# A nanobody against a Chitinibacteraceae ferredoxin, change by change

The starting design is a nanobody that lies against a ferredoin-surface of strands and loops, using its CDRs together with one face of its framework. The target is the ferredoxin from Chitinibacteraceae, possibly just one domain of it. All structures and binding outcomes here are computed, not measured.

Target sequence: MPAVTFVSEKLTSPLTVHGEPGQRLIEVVRDQVSAGTLPMSWRCGQGTCGACVVRLLHEGQPRPVHLSGIERNVLIRIGLMAPSAARDQPDSPELPRLACHVTLDRELFVYF

Starting nanobody: EVQLVESGGGLVQAGGSLRLSCVASGITISNNLMAWYRQPPGNERDWVATIVREYTFYADSVKGRFTVSRDNAKNTLYLQMNSLEPEDTATYYCWDKKADIWGQGTLVTVSS

Backbone model:
Amino acid sequence: MPAVTFVSEKLTSPLTVHGEPGQRLIEVVRDQVSAGTLPMSWRCGQGTCGACVVRLLHEGQPRPVHLSGIERNVLIRIGLMAPSAARDQPDSPELPRLACHVTLDRELFVYF
Amino acid sequence: EVQLVESGGGLVQAGGSLRLSCVASGITISNNLMAWYRQPPGNERDWVATIVREYTFYADSVKGRFTVSRDNAKNTLYLQMNSLEPEDTATYYCWDKKADIWGQGTLVTVSS
Repeated sequence: MPAVTFVSEKLTSPLTVHGEPGQRLIEVVRDQVSAGTLPMSWRCGQGTCGACVVRLLHEGQPRPVHLSGIERNVLIRIGLMAPSAARDQPDSPELPRLACHVTLDRELFVYF
Repeated sequence: EVQLVESGGGLVQAGGSLRLSCVASGITISNNLMAWYRQPPGNERDWVATIVREYTFYADSVKGRFTVSRDNAKNTLYLQMNSLEPEDTATYYCWDKKADIWGQGTLVTVSS
């Protein structure tokens, strides 16, 4: 099961949650926020408003990430990505992601 | 059996420096997600720093003063603490995500 580990100044310990393959990251975030274990702000969850921007890194050996066209276009619209940016990007904490467009398949580190 | 053992704590004057060590046994820590946390007397545990692959992350309160690093040959995680302030007084703990274990802690006291 893919694991997501959250680390933040707002947490008193790391939070590791196990998800299902193909599950969206925003679903994990929503569940943990509802349970009171994750003090993150999120809003629409629809992938169009830009309110779910996160920074993340896949654990283990680095592999390029592939942005969907929708995710890329939203990131461009909100000013976080250059209009010329490719959809294939390095797996780097400098790459902003939309939690509603990230699907779980590898172990993730998320910081906020 | 898997263990993390912190050392290097002690009493230091404000403005001074200390280097903490976290020696791992029973597990190889190369590329692991590992973190330093601290617990000030009478307070909750706070995140200090995280290392994931080649990337390091810091709480705002320590950024620029503390450096996390790891020596794979010695299987050891370090925390270099410079420009120490009385507010840095705490028991410092290391954590390894893969084994989900904490060390016993090492006490740092910063006097004014």

Numbering runs sequentially along each chain and follows no antibody scheme.

The binder's Leu33 in CDR1 and Thr50, Val52, Tyr55 and Phe57 in CDR2 cover a largely hydrophobic patch formed by target Leu57, Pro93, Phe109 and Tyr111. Acidic residues border it: binder Arg53 pairs with target Asp91, and Lys97 in CDR3 with target Glu59 and Glu107. The target stretch from Val7 to Pro14 rests against the binder's framework residues Tyr37, Glu44, Trp47, Asp60 and Trp102, along with Ala59 in CDR2 and Trp95 in CDR3.

## CDR1 and CDR2 on the hydrophobic patch

Trial 1 changes binder Phe57 to Leu, which is predicted to improve binding. Leucine touches the same target residues as the ring did, Pro93, Phe109 and Tyr111, so aromaticity seems unnecessary here. Nearby, binder Tyr55 gains contact with target Ser92 and a hydrogen bond to the Asp91 backbone, suggesting that the smaller side chain lets CDR2 settle differently. This design becomes the incumbent, the best so far and the basis for further changes.

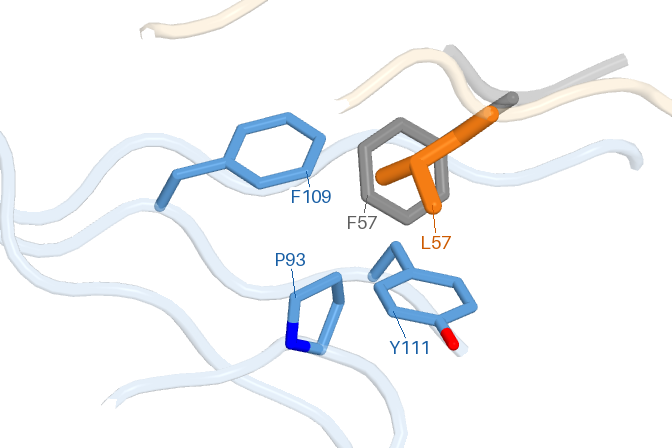
Binder Phe57 to Leu, with the old side chain in gray, the new one in orange, and target Pro93, Phe109 and Tyr111 in blue. Here and below, any dashes link polar atoms that lie close in one sampled model; the text goes by what most predictions agree on, which may be fewer bonds.

Trial 2 combines Leu33 to Pro with Tyr55 to Val, and scores far below the incumbent. The leucine was touching target Glu59 and Phe109, and the tyrosine target Leu57 and the Asp91 to Pro93 loop. The variant cannot be placed reliably on the target, so its contacts are unknown. Proline may distort CDR1 and valine may be too short, but their effects cannot be separated.

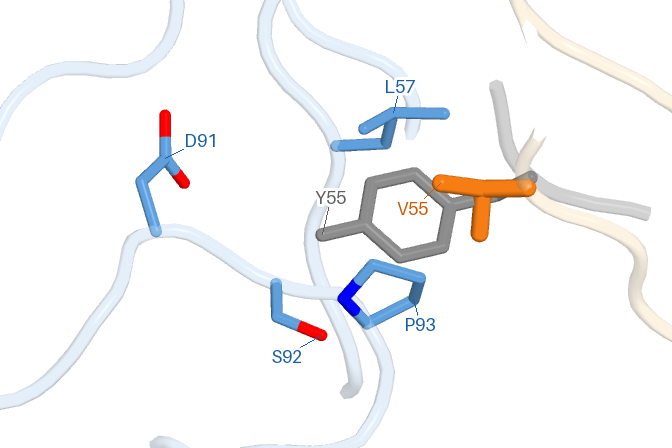
Binder Tyr55 to Val, with target Leu57, Asp91, Ser92 and Pro93.

In trial 3, Tyr55 to Leu alone is strongly disfavored by the calculation. Again no dependable model of the complex emerges. Leucine is hydrophobic but has neither the flat ring that lay against target Leu57, Ser92 and Pro93 nor a hydroxyl, and either loss could matter.

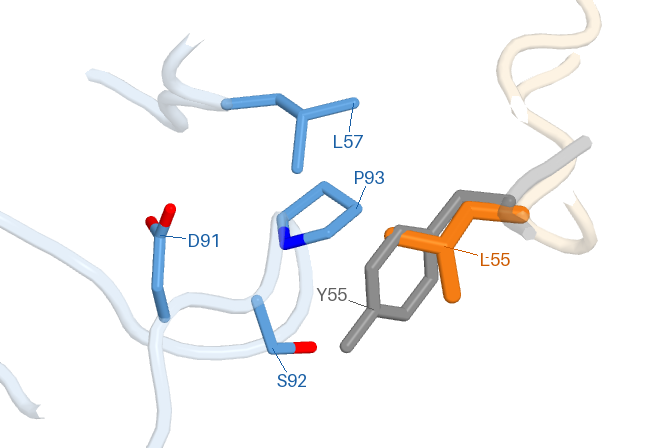
Binder Tyr55 to Leu beside target Leu57 and the Asp91 to Pro93 loop.

Trial 4, Tyr55 to Phe, scores about level with the incumbent. Phenylalanine preserves the packing against target Leu57, Ser92 and Pro93 while giving up the hydrogen bond to the Asp91 backbone. The ring therefore appears to be the useful part of the tyrosine. With nothing gained, Tyr55 stays.

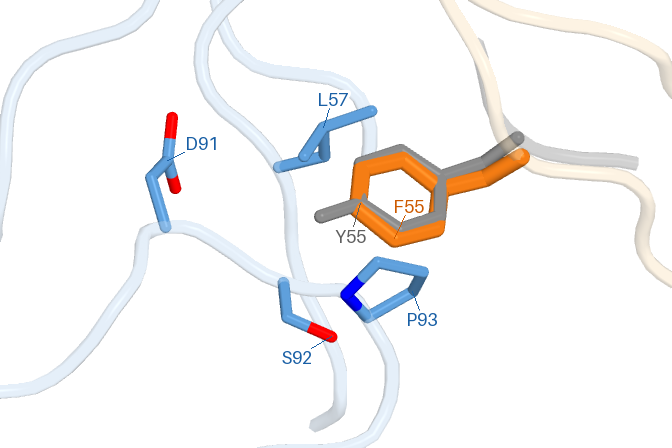
Binder Tyr55 to Phe among target Leu57, Asp91, Ser92 and Pro93.

With Leu33 to His in trial 5, the modelled interface deteriorates. Histidine keeps contact with target Phe109, leaves Glu59 and forms a hydrogen bond to Tyr111. Meanwhile binder Thr50 and Val52 both lose touch with target Phe109. The new polar bond probably fails to repay the disturbed packing around that ring.

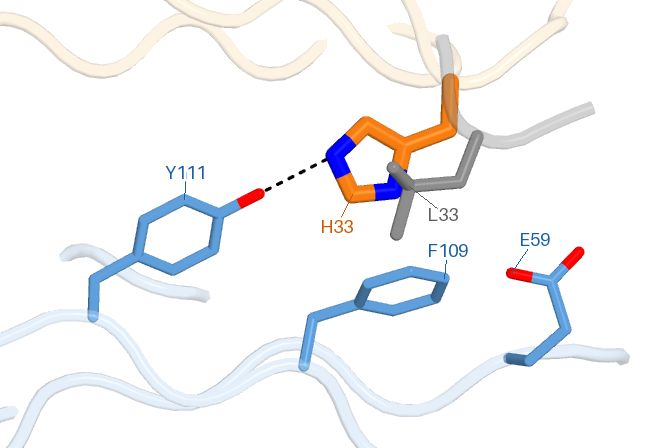
Binder Leu33 to His, with target Glu59, Phe109 and Tyr111.

Trial 6 pairs Tyr55 to Val with Trp95 to Met and is predicted to impair binding. Valine still reaches target Leu57 and Pro93 but loses Ser92 and the bond to the Asp91 backbone. Methionine takes over the tryptophan's contact with target Pro14, and binder Lys97 loses its salt bridge to target Glu59. The missing ring at position 55 is a plausible cause, though either change could contribute.

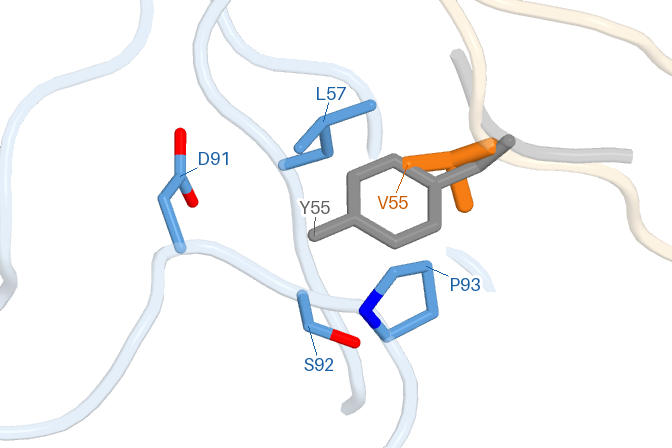
Binder Tyr55 to Val, shown against target Leu57, Asp91, Ser92 and Pro93.

## The target's glutamates

Trial 7 changes binder Lys97 to Ser, and the calculation disfavors it by a wide margin. Lysine lay against target Thr5 and formed salt bridges with Glu59 and Glu107, whereas serine makes no lasting contact with the target. This acidic site seems to call for reach and positive charge, both of which serine lacks.

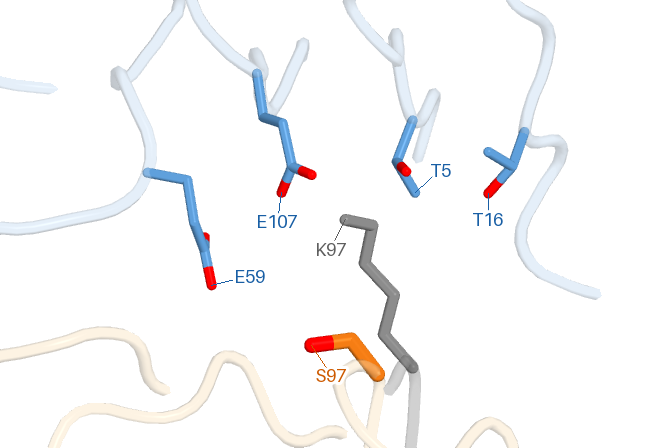
Binder Lys97 to Ser, with target Thr5, Thr16, Glu59 and Glu107.

In trial 8, binder Ala59 to Arg improves the modelled interface. Alanine merely touched target Glu9, while arginine keeps that contact and adds a salt bridge. The binder's own Asp60 sits close to this glutamate in the starting model, so a positive neighbor may also ease repulsion between the two acids. Elsewhere, binder Lys97 gains a hydrogen bond to target Thr5, and Tyr55 loses its bond to target Asp91. The incumbent now carries Leu57 and Arg59.

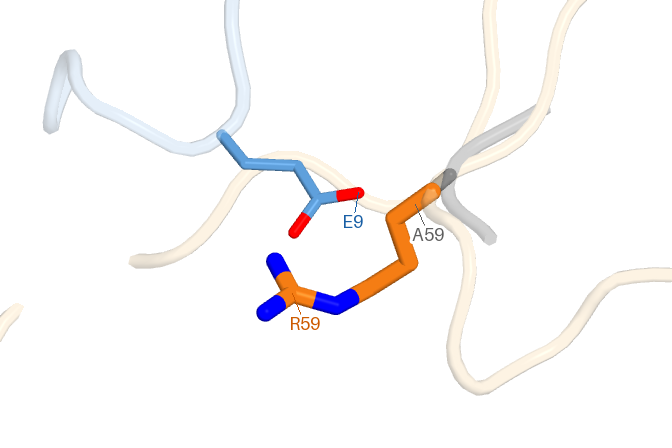
Binder Ala59 to Arg next to target Glu9.

## Around target Leu57 and the Asp91 loop

Trial 9 makes two binder changes, Leu33 to His and Arg53 to His, and is predicted to impair binding severely. His33 touches target Leu57 as well as Phe109. His53 holds no stable contact, where arginine had rested on target Leu57 and Pro62 and engaged Asp91 through a salt bridge and a backbone hydrogen bond. His33 was already unfavorable in an earlier background, so both changes may share the blame.

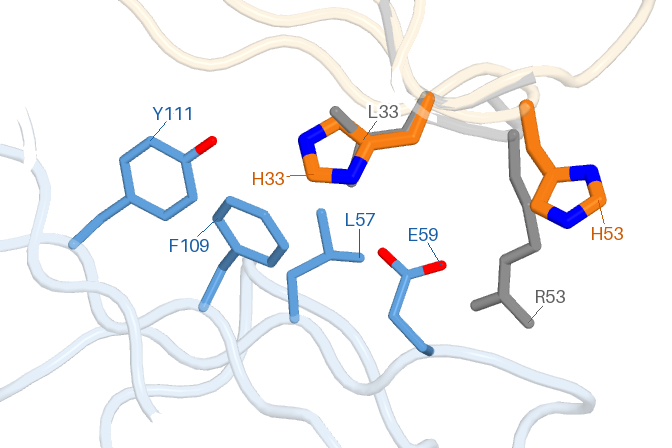
Binder Arg53 to His and Leu33 to His, with the old binder laid onto the new pose, near target Leu57, Glu59, Phe109 and Tyr111.

Trial 10 repeats Tyr55 to Phe, now with Arg59 present, and predicted binding is essentially unchanged. Both rings contact target Leu57, Ser92 and Pro93. The tyrosine makes no hydrogen bond to the target in this incumbent, which fits a dispensable hydroxyl. Tyr55 is retained.

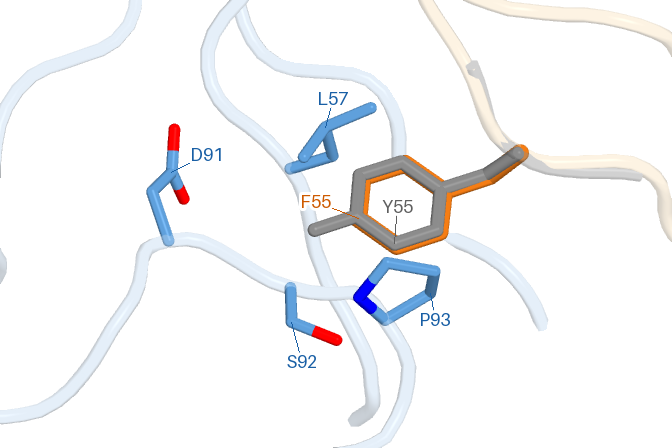
Binder Tyr55 to Phe beside target Leu57 and the Asp91 to Pro93 loop.

Arg53 to His on its own, in trial 11, scores far below the incumbent. Histidine only grazes target Leu57 and Gly60, and the interactions with Pro62 and Asp91 disappear. Shorter and mostly uncharged, it is probably a poor substitute for arginine along this acidic edge. This change could by itself account for much of the loss in trial 9.

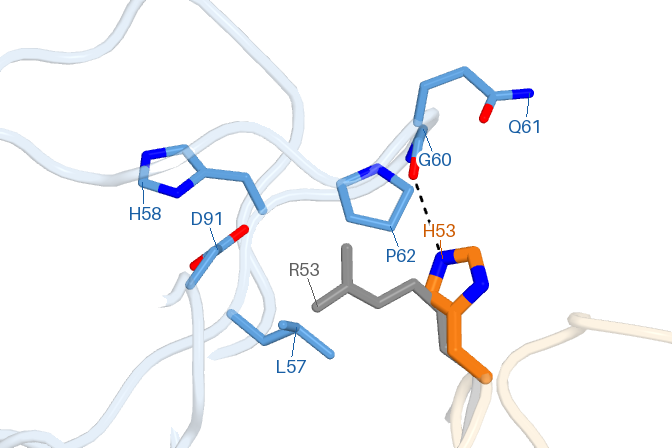
Binder Arg53 to His, with target Leu57, Gly60, Pro62, Asp91 and their neighbors.

Trial 12 returns to Tyr55 to Leu, and the modelled interface deteriorates sharply. This time the contacts can be read: leucine reaches target Leu57 and Pro93 but misses Ser92. Binder Val52 also comes off target Phe109, and binder Trp47 off target Ser8 and Glu9. Such scattered losses suggest that the ring helps set how the whole nanobody sits.

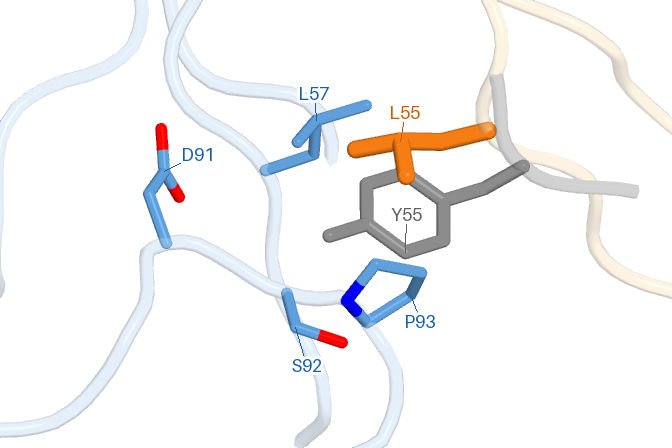
Binder Tyr55 to Leu among target Leu57, Asp91, Ser92 and Pro93.

In trial 13, Tyr55 to Met is heavily disfavored by the calculation. Methionine touches the same three target residues as tyrosine, so its own contacts do not explain the result. Its neighbors fare worse: binder Val52 loses target Phe109, and binder Arg53 leaves target Leu57 and moves its backbone hydrogen bond from Asp91 to Gly60. A rigid, flat ring may support CDR2 in a way that a flexible chain cannot.

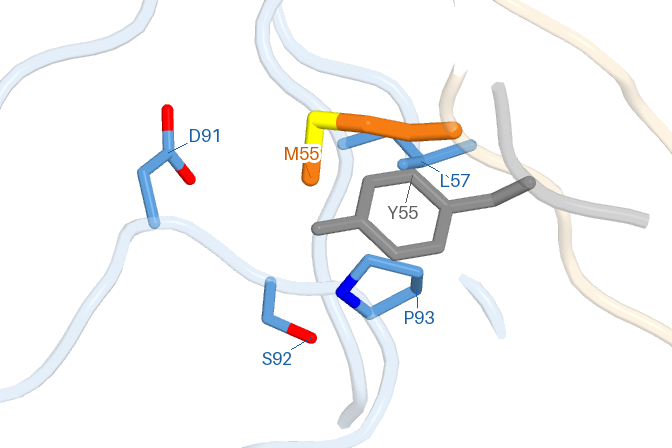
Binder Tyr55 to Met, with target Leu57, Asp91, Ser92 and Pro93.

Trial 14 introduces Thr28 to Asp and Val52 to His, and scores below the incumbent. Position 28 in CDR1 has no persistent target contact in either form. His52 keeps target Leu57 and hydrogen-bonds to Glu59, but gives up the valine's contact with Phe109. As in trial 5, trading hydrophobic packing for a polar bond may be the problem, although an effect of Asp28 cannot be excluded.

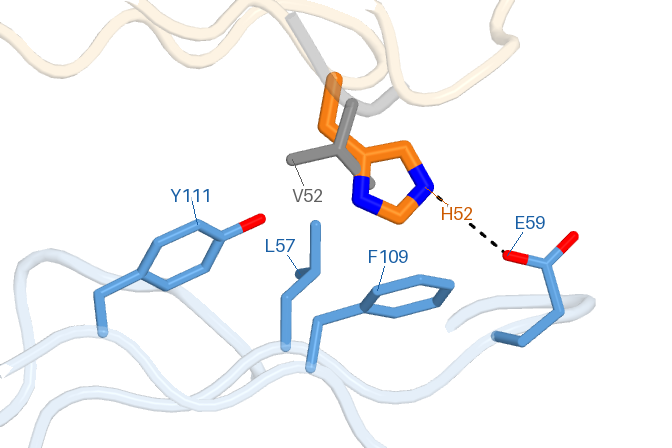
Binder Val52 to His, with target Leu57, Glu59, Phe109 and Tyr111.

## The target loops carrying Glu9 and Pro93

Trial 15 changes binder Arg59 to Asn and is predicted to impair binding. Asparagine still touches target Glu9 but cannot form the salt bridge. Both neutral residues seen here, alanine and asparagine, score below arginine, which points to charge as the useful property. Arg59 stays.

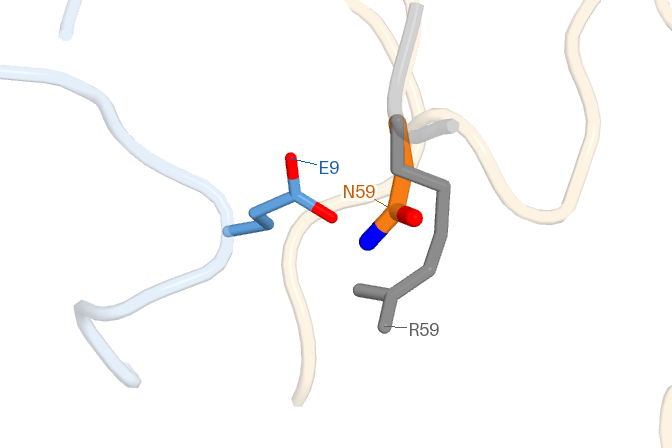
Binder Arg59 to Asn next to target Glu9.

Trial 16 combines binder Leu57 to Lys with Trp95 to Tyr, and the calculation favors the pair. Lysine keeps target Pro93 and Tyr111, lets go of Phe109 and gains a salt bridge to Glu94. Its hydrocarbon stem can plausibly do part of leucine's job while its tip reaches the acid. Tyr95 rests on target Pro14 as tryptophan did, and binder Arg53 shifts its backbone hydrogen bond from target Asp91 to Gly60. The salt bridge is a tempting explanation, but neither change is tested alone. Both are kept.

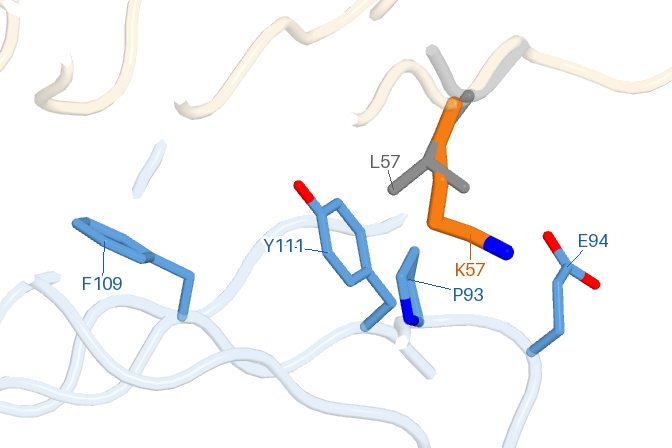
Binder Leu57 to Lys, with target Pro93, Glu94, Phe109 and Tyr111.

## The interface as a whole

The best design is the one from trial 16, which scores far above the start and has a confidently predicted interface. Its net changes are Phe57 to Lys, Ala59 to Arg and Trp95 to Tyr.

Final nanobody: EVQLVESGGGLVQAGGSLRLSCVASGITISNNLMAWYRQPPGNERDWVATIVREYTKYRDSVKGRFTVSRDNAKNTLYLQMNSLEPEDTATYYCYDKKADIWGQGTLVTVSS

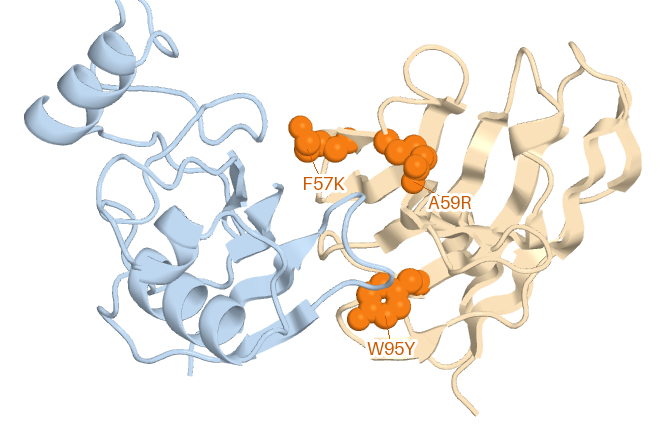
The final complex, with the target in pale blue, the binder in pale orange and the side chains that differ from the start as orange spheres.

The predictions favor a binder that covers the target's hydrophobic patch and meets the surrounding acids with long, positive side chains. On the patch, binder position 55 needs an aromatic ring, either Tyr or Phe, against target Leu57, Ser92 and Pro93. Nonpolar Leu33 and Val52 suit the surface around target Phe109. Binder aromatics at 37, 47, 95 and 102 line the target's Val7 to Pro14 stretch, though their individual importance is untested.

At the rim, the favored design sets binder Arg59 against target Glu9, Lys97 against target Glu107 and, with less direct evidence, Lys57 against target Glu94. Arginine is much preferred to histidine at binder position 53, even though it ends up on target Gly60 and Pro62, so its reach may count as much as its charge.

The calculations argue against nonaromatic residues at binder position 55, histidine at 33 or 53 and possibly 52, and short neutral side chains at 59 or 97. An added hydrogen bond appears to be a poor trade when it costs packing on the patch.